A histidine sits near the middle of this binding site, with leucines and phenylalanines around it on one helix and a glutamate and an arginine on the helix next door. The target is a PA2169 family four-helix-bundle protein from Sphingomonadaceae, possibly a single domain of it, and the binder is a 63-residue minibinder. Every structure and outcome here is a computed prediction, and none comes from an experiment.

Target sequence: MNDKHDISVLNGLITTTLDSMKGFEDAAEDAKSTRFAALFADFARDRGQVVSSMQAEVRALGGKPQDSASFLGAAHRSFMDLKQAFTGKNDKAIIEEVERGEDHIKAKFEIALKDTDLAPATRSIIRDAFTSVKAGHDQRALSSTAWSEKAHFRRGG

Starting design: DEELRILARAAEKFGNILKRHAPEYADEINRLIDEAREGLRSGDKKKIEEAMDRLSDVYYESR

Computed backbone of the complex, before any changes:
């Protein structure tokens, strides 16, 4: 009974994390800044590692792990790519869309961590995954990059 | 023009997919599809884009 609940929660997060991974892959391909493209590619790789750790726990619980991004997520990405193609792609718009998706995945993890029905081992794996997800696109990390560019500009000027 | 037709069709296509996955939002999604169609008929690209943005909001709210 509890294993089925834990498997369901983990597979929901795996799907969301796979959608996040695909979002970063698309952003890496579309970004004009080589710095942002590299950053987005790194985040996509980190999302893959998070997926793998949760899939291992689903297997340990005797479940079948989710292994693909959602059809709905893929449809949404195609929909937004088409919109951007006719309204202009730029790194600001790419970053804003990434932030919307990352706000969503962060919220999904926060809800899961408040679930009192999760086994301690499942909660621990979700907490570790959340730390990685949060760190990878933390406003602090992005703010530090923007602050460094701002500080460099003031020093050069 | 052709650009506006492409955008309005994208809104309709994604909206229909989204309704299958989030039927509790069907009335709002239908409203947004209609707004995109009206934007096409009036040549109002901004109206279509706003409908598309709102459809994206529904996508995130329903997930």
């Amino acid at each position: 009974m509890n294993d089925k609940h834990d498997i369901s929660v983990l597979n929901g997060l795996i799907t969301t994390t796979l959608d996040s991974m695909k979002g970063f892959e698309d952003a890496a391909e579309d970004a004009k800044s080589t710095r942002f493209a590299a950053l987005f590619a790194d985040f996509a790789r980190d999302r893959g590692q998070v997926v793998s750790s949760m899939q291992a726990e689903v297997r340990a619980l005797g479940g079948k792990p989710q292994d693909s991004a959602s059809f709905l997520g893929a449809a949404h990405r195609s929909f937004m790519d088409l919109k951007q193609a006719f309204t202009g792609k730029n790194d600001k718009a790419i970053i804003e869309e990434v932030e919307r998706g990352e706000d969503h995945i962060k919220a999904k993890f926060e809800i899961a961590l408040k679930d009192t029905d999760l086994a301690p081992a499942t909660r621990s794996i979700i907490r570790d995954a959340f730390t990685s997800v949060k760190a990878g696109h933390d406003q602090r990390a992005l703010s530090s990059t923007a602050w460094s560019e701002k500080a460099h500009f003031r020093r050069g000027g | 023009d052709e650009e506006l037709r492409i955008l309005a069709r994208a809104a309709e296509k994604f909206g229909n997919i989204l309704k299958r996955h989030a039927p509790e939002y069907a009335d709002e999604i239908n409203r947004l599809i209609d707004e995109a169609r009206e934007g096409l008929r009036s040549g109002d690209k901004k109206k279509i884009e706003e409908a598309m943005d709102r459809l994206s909001d529904v996508y995130y709210e329903s997930r």

That histidine is the target's His76. The binder's first helix lies along a hydrophobic strip of the target formed by Phe71, Leu72, Ala75, Phe79, Leu82 and Phe86. Its third helix runs past the target's Thr87, Lys83 and His76 and reaches Glu97, Arg100, Gly101 and His104. Each trial makes one edit to the incumbent, the best design up to that point, which at first is the starting design.

Trial 1, F14E, leaves the prediction about level. Phe14, in the binder's first helix, rests against the target's Leu72, Ala75, His76 and Phe79. Glutamate keeps only the last two, forming a hydrogen bond with His76, and the binder's Leu18 slips off Leu72. The new polar bond may offset the lost hydrophobic surface. The incumbent keeps its phenylalanine.

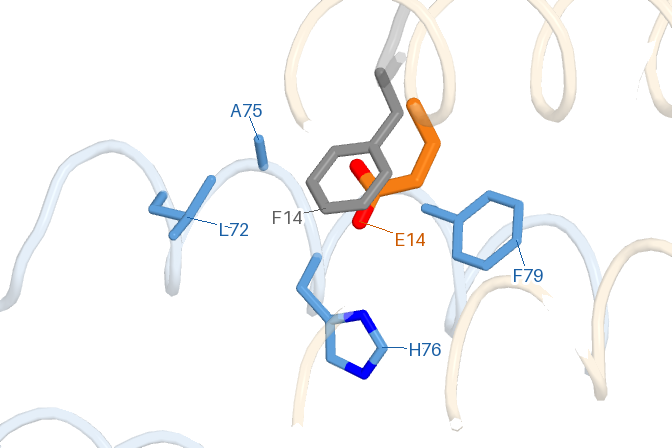
F14E, with the old side chain in gray, the new one in orange and the target's Leu72, Ala75, His76 and Phe79 in blue. These views use one predicted model apiece and draw its polar contacts as dashes; a bond that most other predictions lack is treated as absent in the text.

Trial 2 makes E49A, with no real predicted change. Glu49, in the binder's third helix, leans on the target's Thr87, whereas alanine only grazes it and Lys83. The binder's Ser56 and Arg63 also lose hydrogen bonds to the target's Arg100 and Ser70, at no evident cost. Glu49 seems to contribute little, but the edit offers no advantage and is dropped.

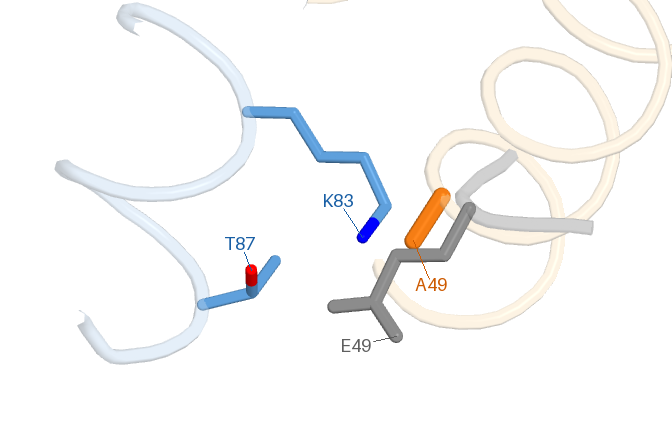
E49A beside the target's Lys83 and Thr87.

In trial 3, E3P comes out even with the incumbent. Glutamate and proline both touch the target's Phe86. Proline usually disrupts a helix because it lacks a backbone NH to donate, but the first turn does not need that donor, which probably explains the tolerance. Glu3 stays.

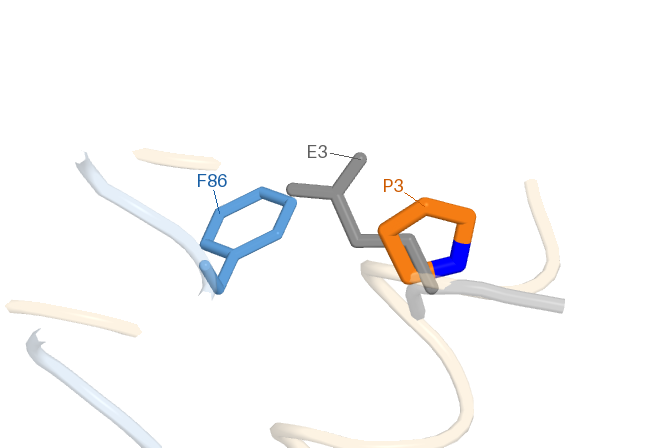
E3P next to the target's Phe86.

Trial 4 introduces Y59L, a large predicted loss. Tyr59, late in the binder's third helix, covers the target's Leu72, Gly73 and His76. Leucine still reaches Leu72 and His76 but misses Gly73, and the binder's Leu18 loses Leu72. Glycine leaves a shallow patch on a helix that a flat ring can cover, and a shorter, branched side chain plausibly fits it poorly. The tyrosine is retained.

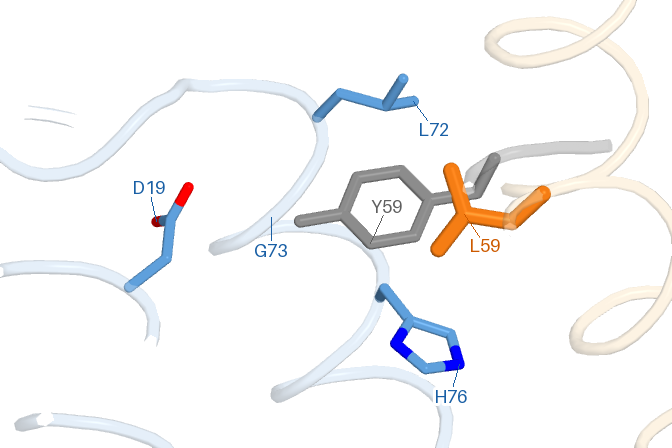
Y59L with the target's Asp19, Leu72, Gly73 and His76.

With A10L, trial 5 comes out neither ahead nor behind in the prediction. Ala10, in the binder's first helix, just brushes the target's Phe79 and Leu82. Leucine settles against both, while the binder's Ile6 loses Leu82. One side chain may simply be taking over surface from another, and the edit is not adopted.

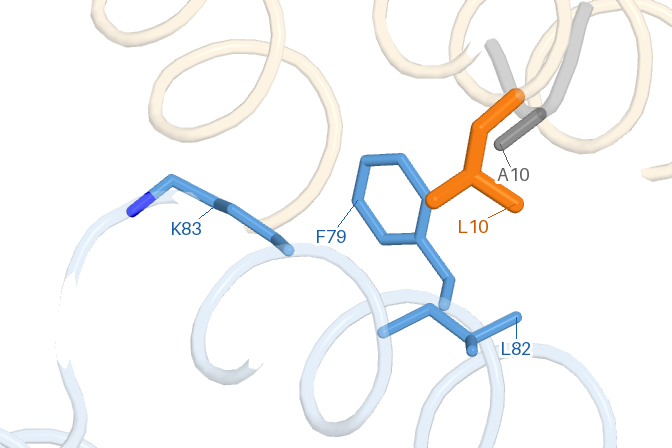
A10L facing the target's Phe79, Leu82 and Lys83.

F14Y, in trial 6, is a predicted draw. Tyrosine keeps phenylalanine's contacts with the target's Ala75, His76 and Phe79, gives up Leu72 and adds a hydrogen bond to His76. The binder's Tyr60 also bonds to that histidine, while Ser56 stops doing so. His76 appears to exchange partners with little net benefit, and Phe14 remains.

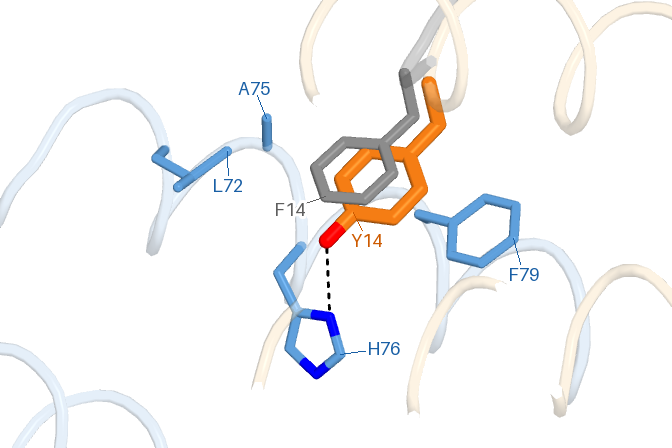
F14Y among the target's Leu72, Ala75, His76 and Phe79.

Trial 7 tests E3D, and the prediction holds steady. Aspartate carries the same charge on a shorter side chain and still meets the target's Phe86, with no other contact changing. The extra reach of glutamate seems unnecessary at the start of this helix. The incumbent stands.

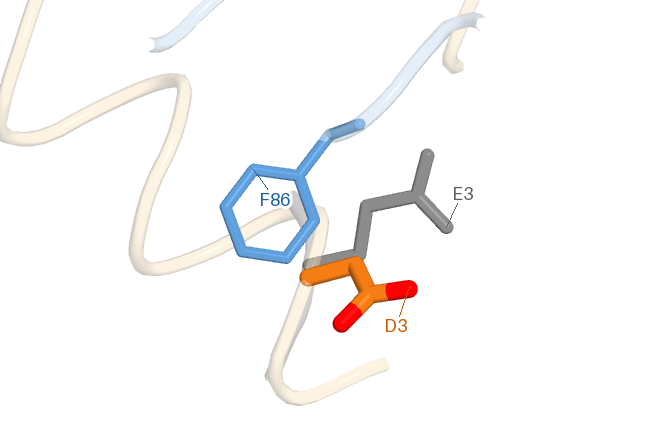
E3D alongside the target's Phe86.

The edit in trial 8 is E49M, which brings no predicted gain or loss. Methionine keeps glutamate's contact with the target's Thr87 and also lies against Lys83. A flexible nonpolar chain can pair with the hydrocarbon stem of a lysine, but this spot may be too peripheral for that to matter. The edit is set aside.

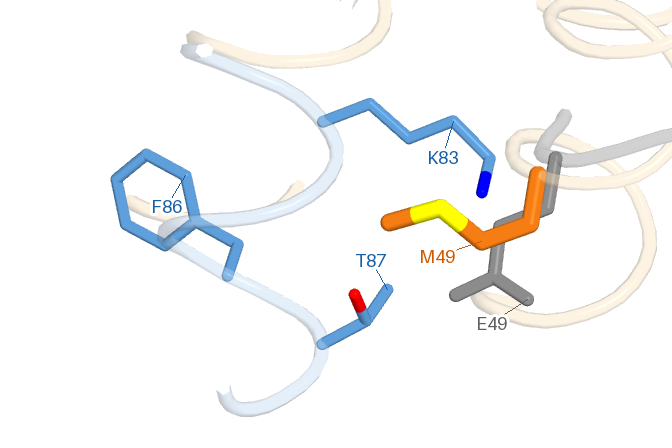
E49M near the target's Lys83, Phe86 and Thr87.

Trial 9, Y60E, comes out plainly behind in the prediction. Tyr60, at the end of the binder's third helix, lies against the target's His76, Arg100, Gly101 and His104 and hydrogen-bonds to Glu97. Glutamate only skims Gly101 and His104, and forms no salt bridge with Arg100. The likely cost is the loss of a ring that spans both target helices, along with its hydrogen bond donor. Tyr60 stays in the incumbent.

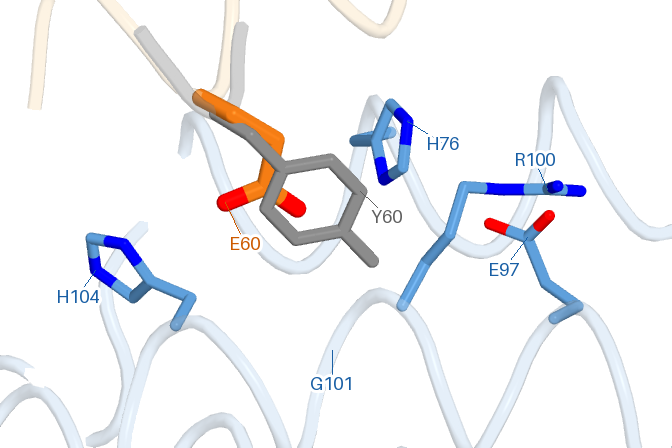
Y60E with the target's His76, Glu97, Arg100, Gly101 and His104.

Trial 10 makes A10M, and the predicted result is a tie. Methionine reaches the target's Phe79 and Leu82 more fully than alanine does, this time without costing the binder's Ile6 its contact. Since leucine also ties, the position seems to have room for a larger hydrophobic side chain without rewarding one. Alanine is kept.

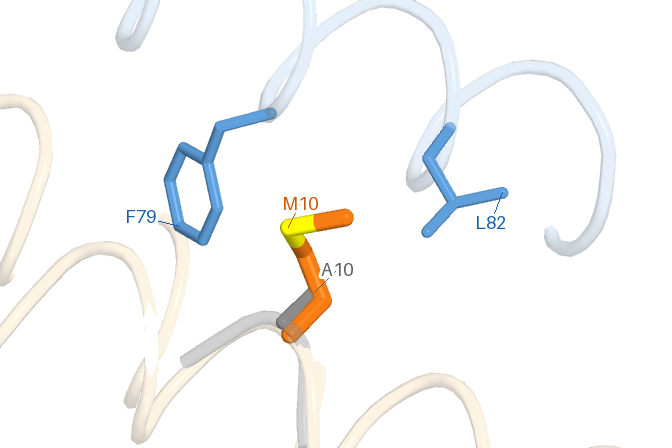
A10M against the target's Phe79 and Leu82.

In trial 11, E3W makes no appreciable difference to the prediction. Tryptophan takes glutamate's place against the target's Phe86. The binder's Ile6 loses that ring, Lys45 exchanges a hydrogen bond to the Phe86 backbone for a simple contact, and Leu7 picks up the target's Leu82. The bulk appears only to reshuffle this end of the interface, and it is not carried forward.

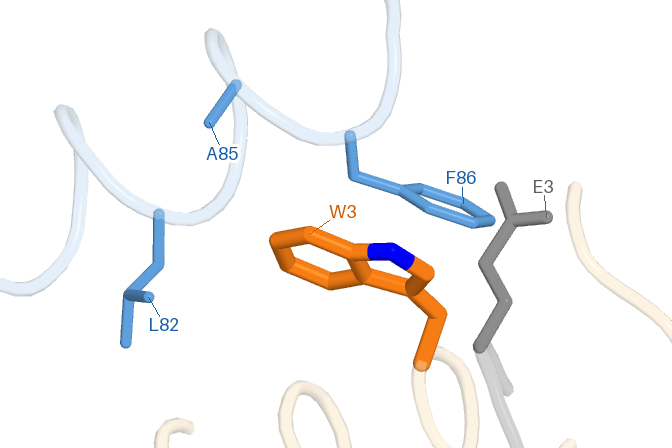
E3W by the target's Leu82, Ala85 and Phe86.

L18W, the edit of trial 12, falls far behind in the prediction. Leu18, in the binder's first helix, touches the target's Leu72. Tryptophan does too, but the binder's Tyr59 loses its own contact with Leu72. The large indole may crowd the corner where the two binder helices meet the target, though this small change in contacts does not fully explain so large a loss. The edit is rejected.

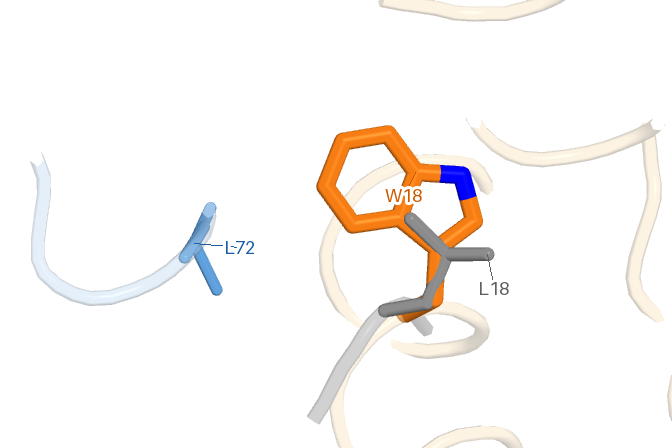
L18W beside the target's Leu72.

Trial 13 introduces D57Q and ends about level in the prediction. Asp57, in the binder's third helix, forms a salt bridge with the target's Arg100, while glutamine finds no lasting partner on the target. Salt bridges open to solvent often add little, because water already satisfies both charges, and that may apply here. The incumbent keeps Asp57.

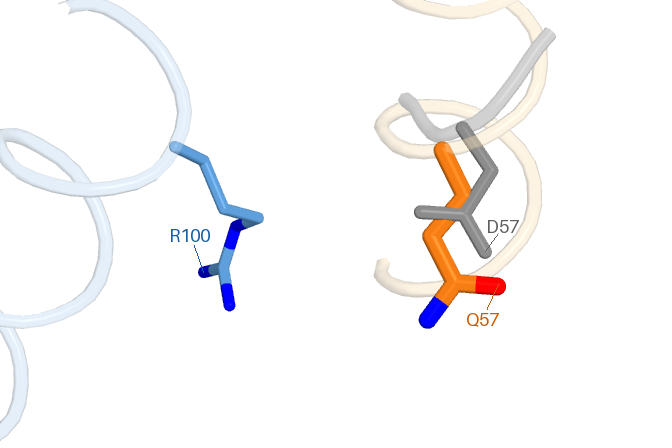
D57Q near the target's Arg100.

For trial 14 the edit is E49D, and the prediction hardly moves. The shorter acid leaves the target's Thr87 and touches Lys83 instead, without making a salt bridge. Alanine, methionine and aspartate all match glutamate, which suggests that neither size nor charge matters much at this binder position. Glu49 remains.

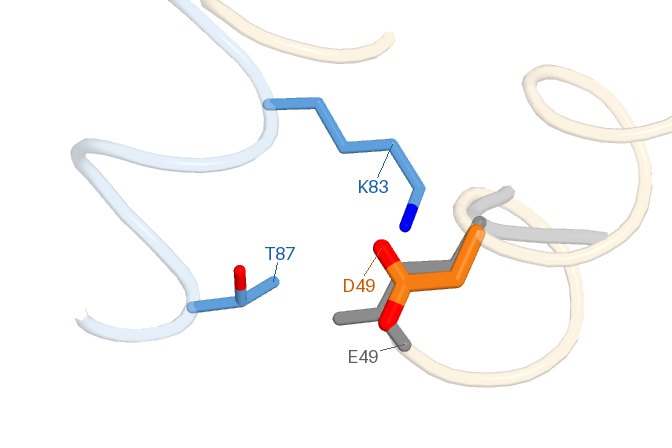
E49D with the target's Lys83 and Thr87.

Trial 15, Y60W, comes out plainly ahead in the prediction. Tryptophan keeps tyrosine's contacts with the target's His76, Arg100, Gly101 and His104, and its ring NH can supply the hydrogen bond to Glu97. The partners are the same, so the gain presumably comes from a broader ring covering them better, which also fits the loss with glutamate. Nearby, the binder's Ser56 moves a hydrogen bond from Arg100 to Glu97. The binder's Tyr59 loses Gly73, so that contact alone is unlikely to explain the Y59L result. The Trp60 design becomes the incumbent.

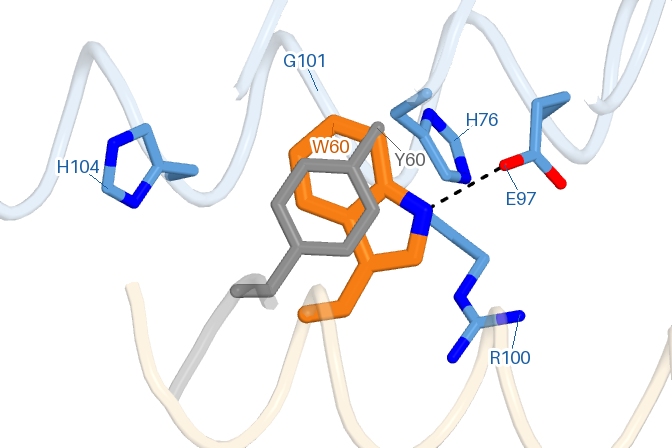
Y60W among the target's His76, Glu97, Arg100, Gly101 and His104.

Trial 16 adds R63L to the Trp60 design, for a clear predicted gain. Arg63, in the binder's terminal loop, forms a salt bridge with the target's Asp19 and touches His104. Leucine gives up the bridge and keeps His104. A compact nonpolar side chain may sit against the histidine at less cost in flexibility and desolvation, but the contacts alone do not account for the improvement. Leu63 joins Trp60 in the incumbent.

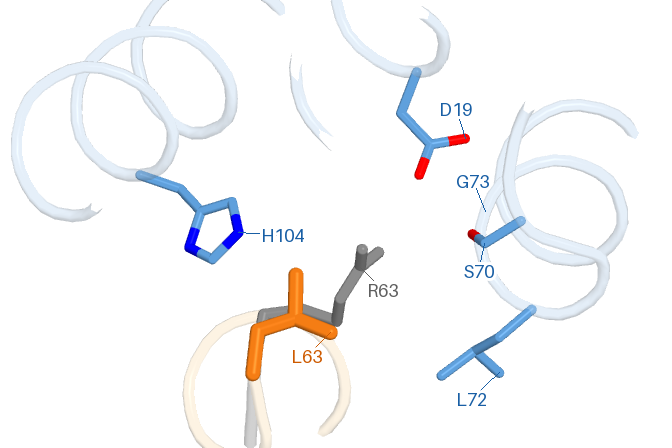
R63L with the target's Asp19, Ser70, Leu72, Gly73 and His104.

In trial 17, S56D comes out distinctly ahead of that incumbent in the prediction. Ser56, in the binder's third helix, hydrogen-bonds to the target's His76 and Glu97. Aspartate keeps the bond to His76, touches Met80 and forms a salt bridge with Arg100. It also brings a negative charge close to Glu97, a repulsion that the new interactions apparently outweigh. Unlike Asp57, it ties Arg100 to His76 across the two target helices, which may be why this charge counts for more. The edit is kept.

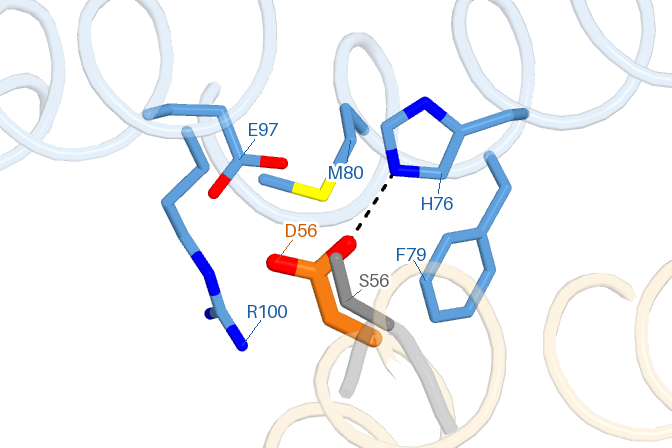
S56D among the target's His76, Phe79, Met80, Glu97 and Arg100.

The best design overall carries S56D, Y60W and R63L. It comes out far ahead of the starting design in the prediction, and its interface is modelled with confidence.

Final design: DEELRILARAAEKFGNILKRHAPEYADEINRLIDEAREGLRSGDKKKIEEAMDRLDDVYWESL

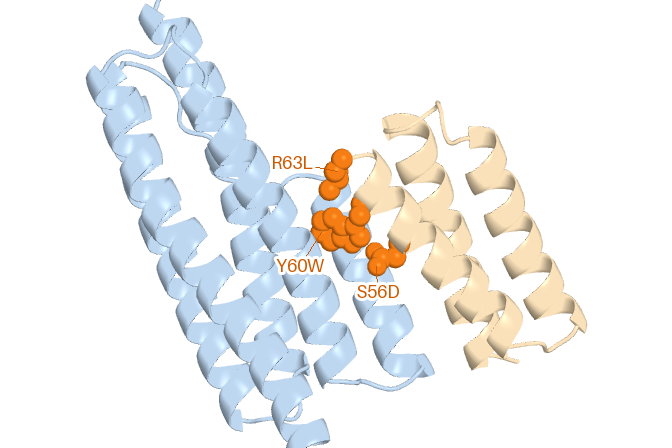
The whole final complex, with the target in pale blue, the binder in pale orange and the side chains that differ from the start as orange spheres.

Against this target, the predictions favor concentrating on the end of the binder's third helix. Position 60 prefers a broad aromatic ring that lies across the target's His76, Arg100, Gly101 and His104 and donates a hydrogen bond to Glu97, with tryptophan ahead of tyrosine. Position 59 prefers tyrosine to leucine over the target's Leu72 and His76. With Trp60 present, leucine is favored at position 63 against His104, and with both present, aspartate is favored at position 56 between His76 and Arg100.

The binder's Ile6, Leu7, Phe14, Ile17, Met52 and Leu55 cover the target's hydrophobic strip in the model, although of these only Phe14 is varied, and it accepts tyrosine or glutamate. Binder positions 3, 10, 49 and 57 are indifferent to the replacements tried, so an extra contact or a salt bridge is not in itself a predicted gain. The predictions argue against replacing the ring at 59 with leucine or the ring at 60 with an acid, and against enlarging Leu18 to tryptophan beside the target's Leu72.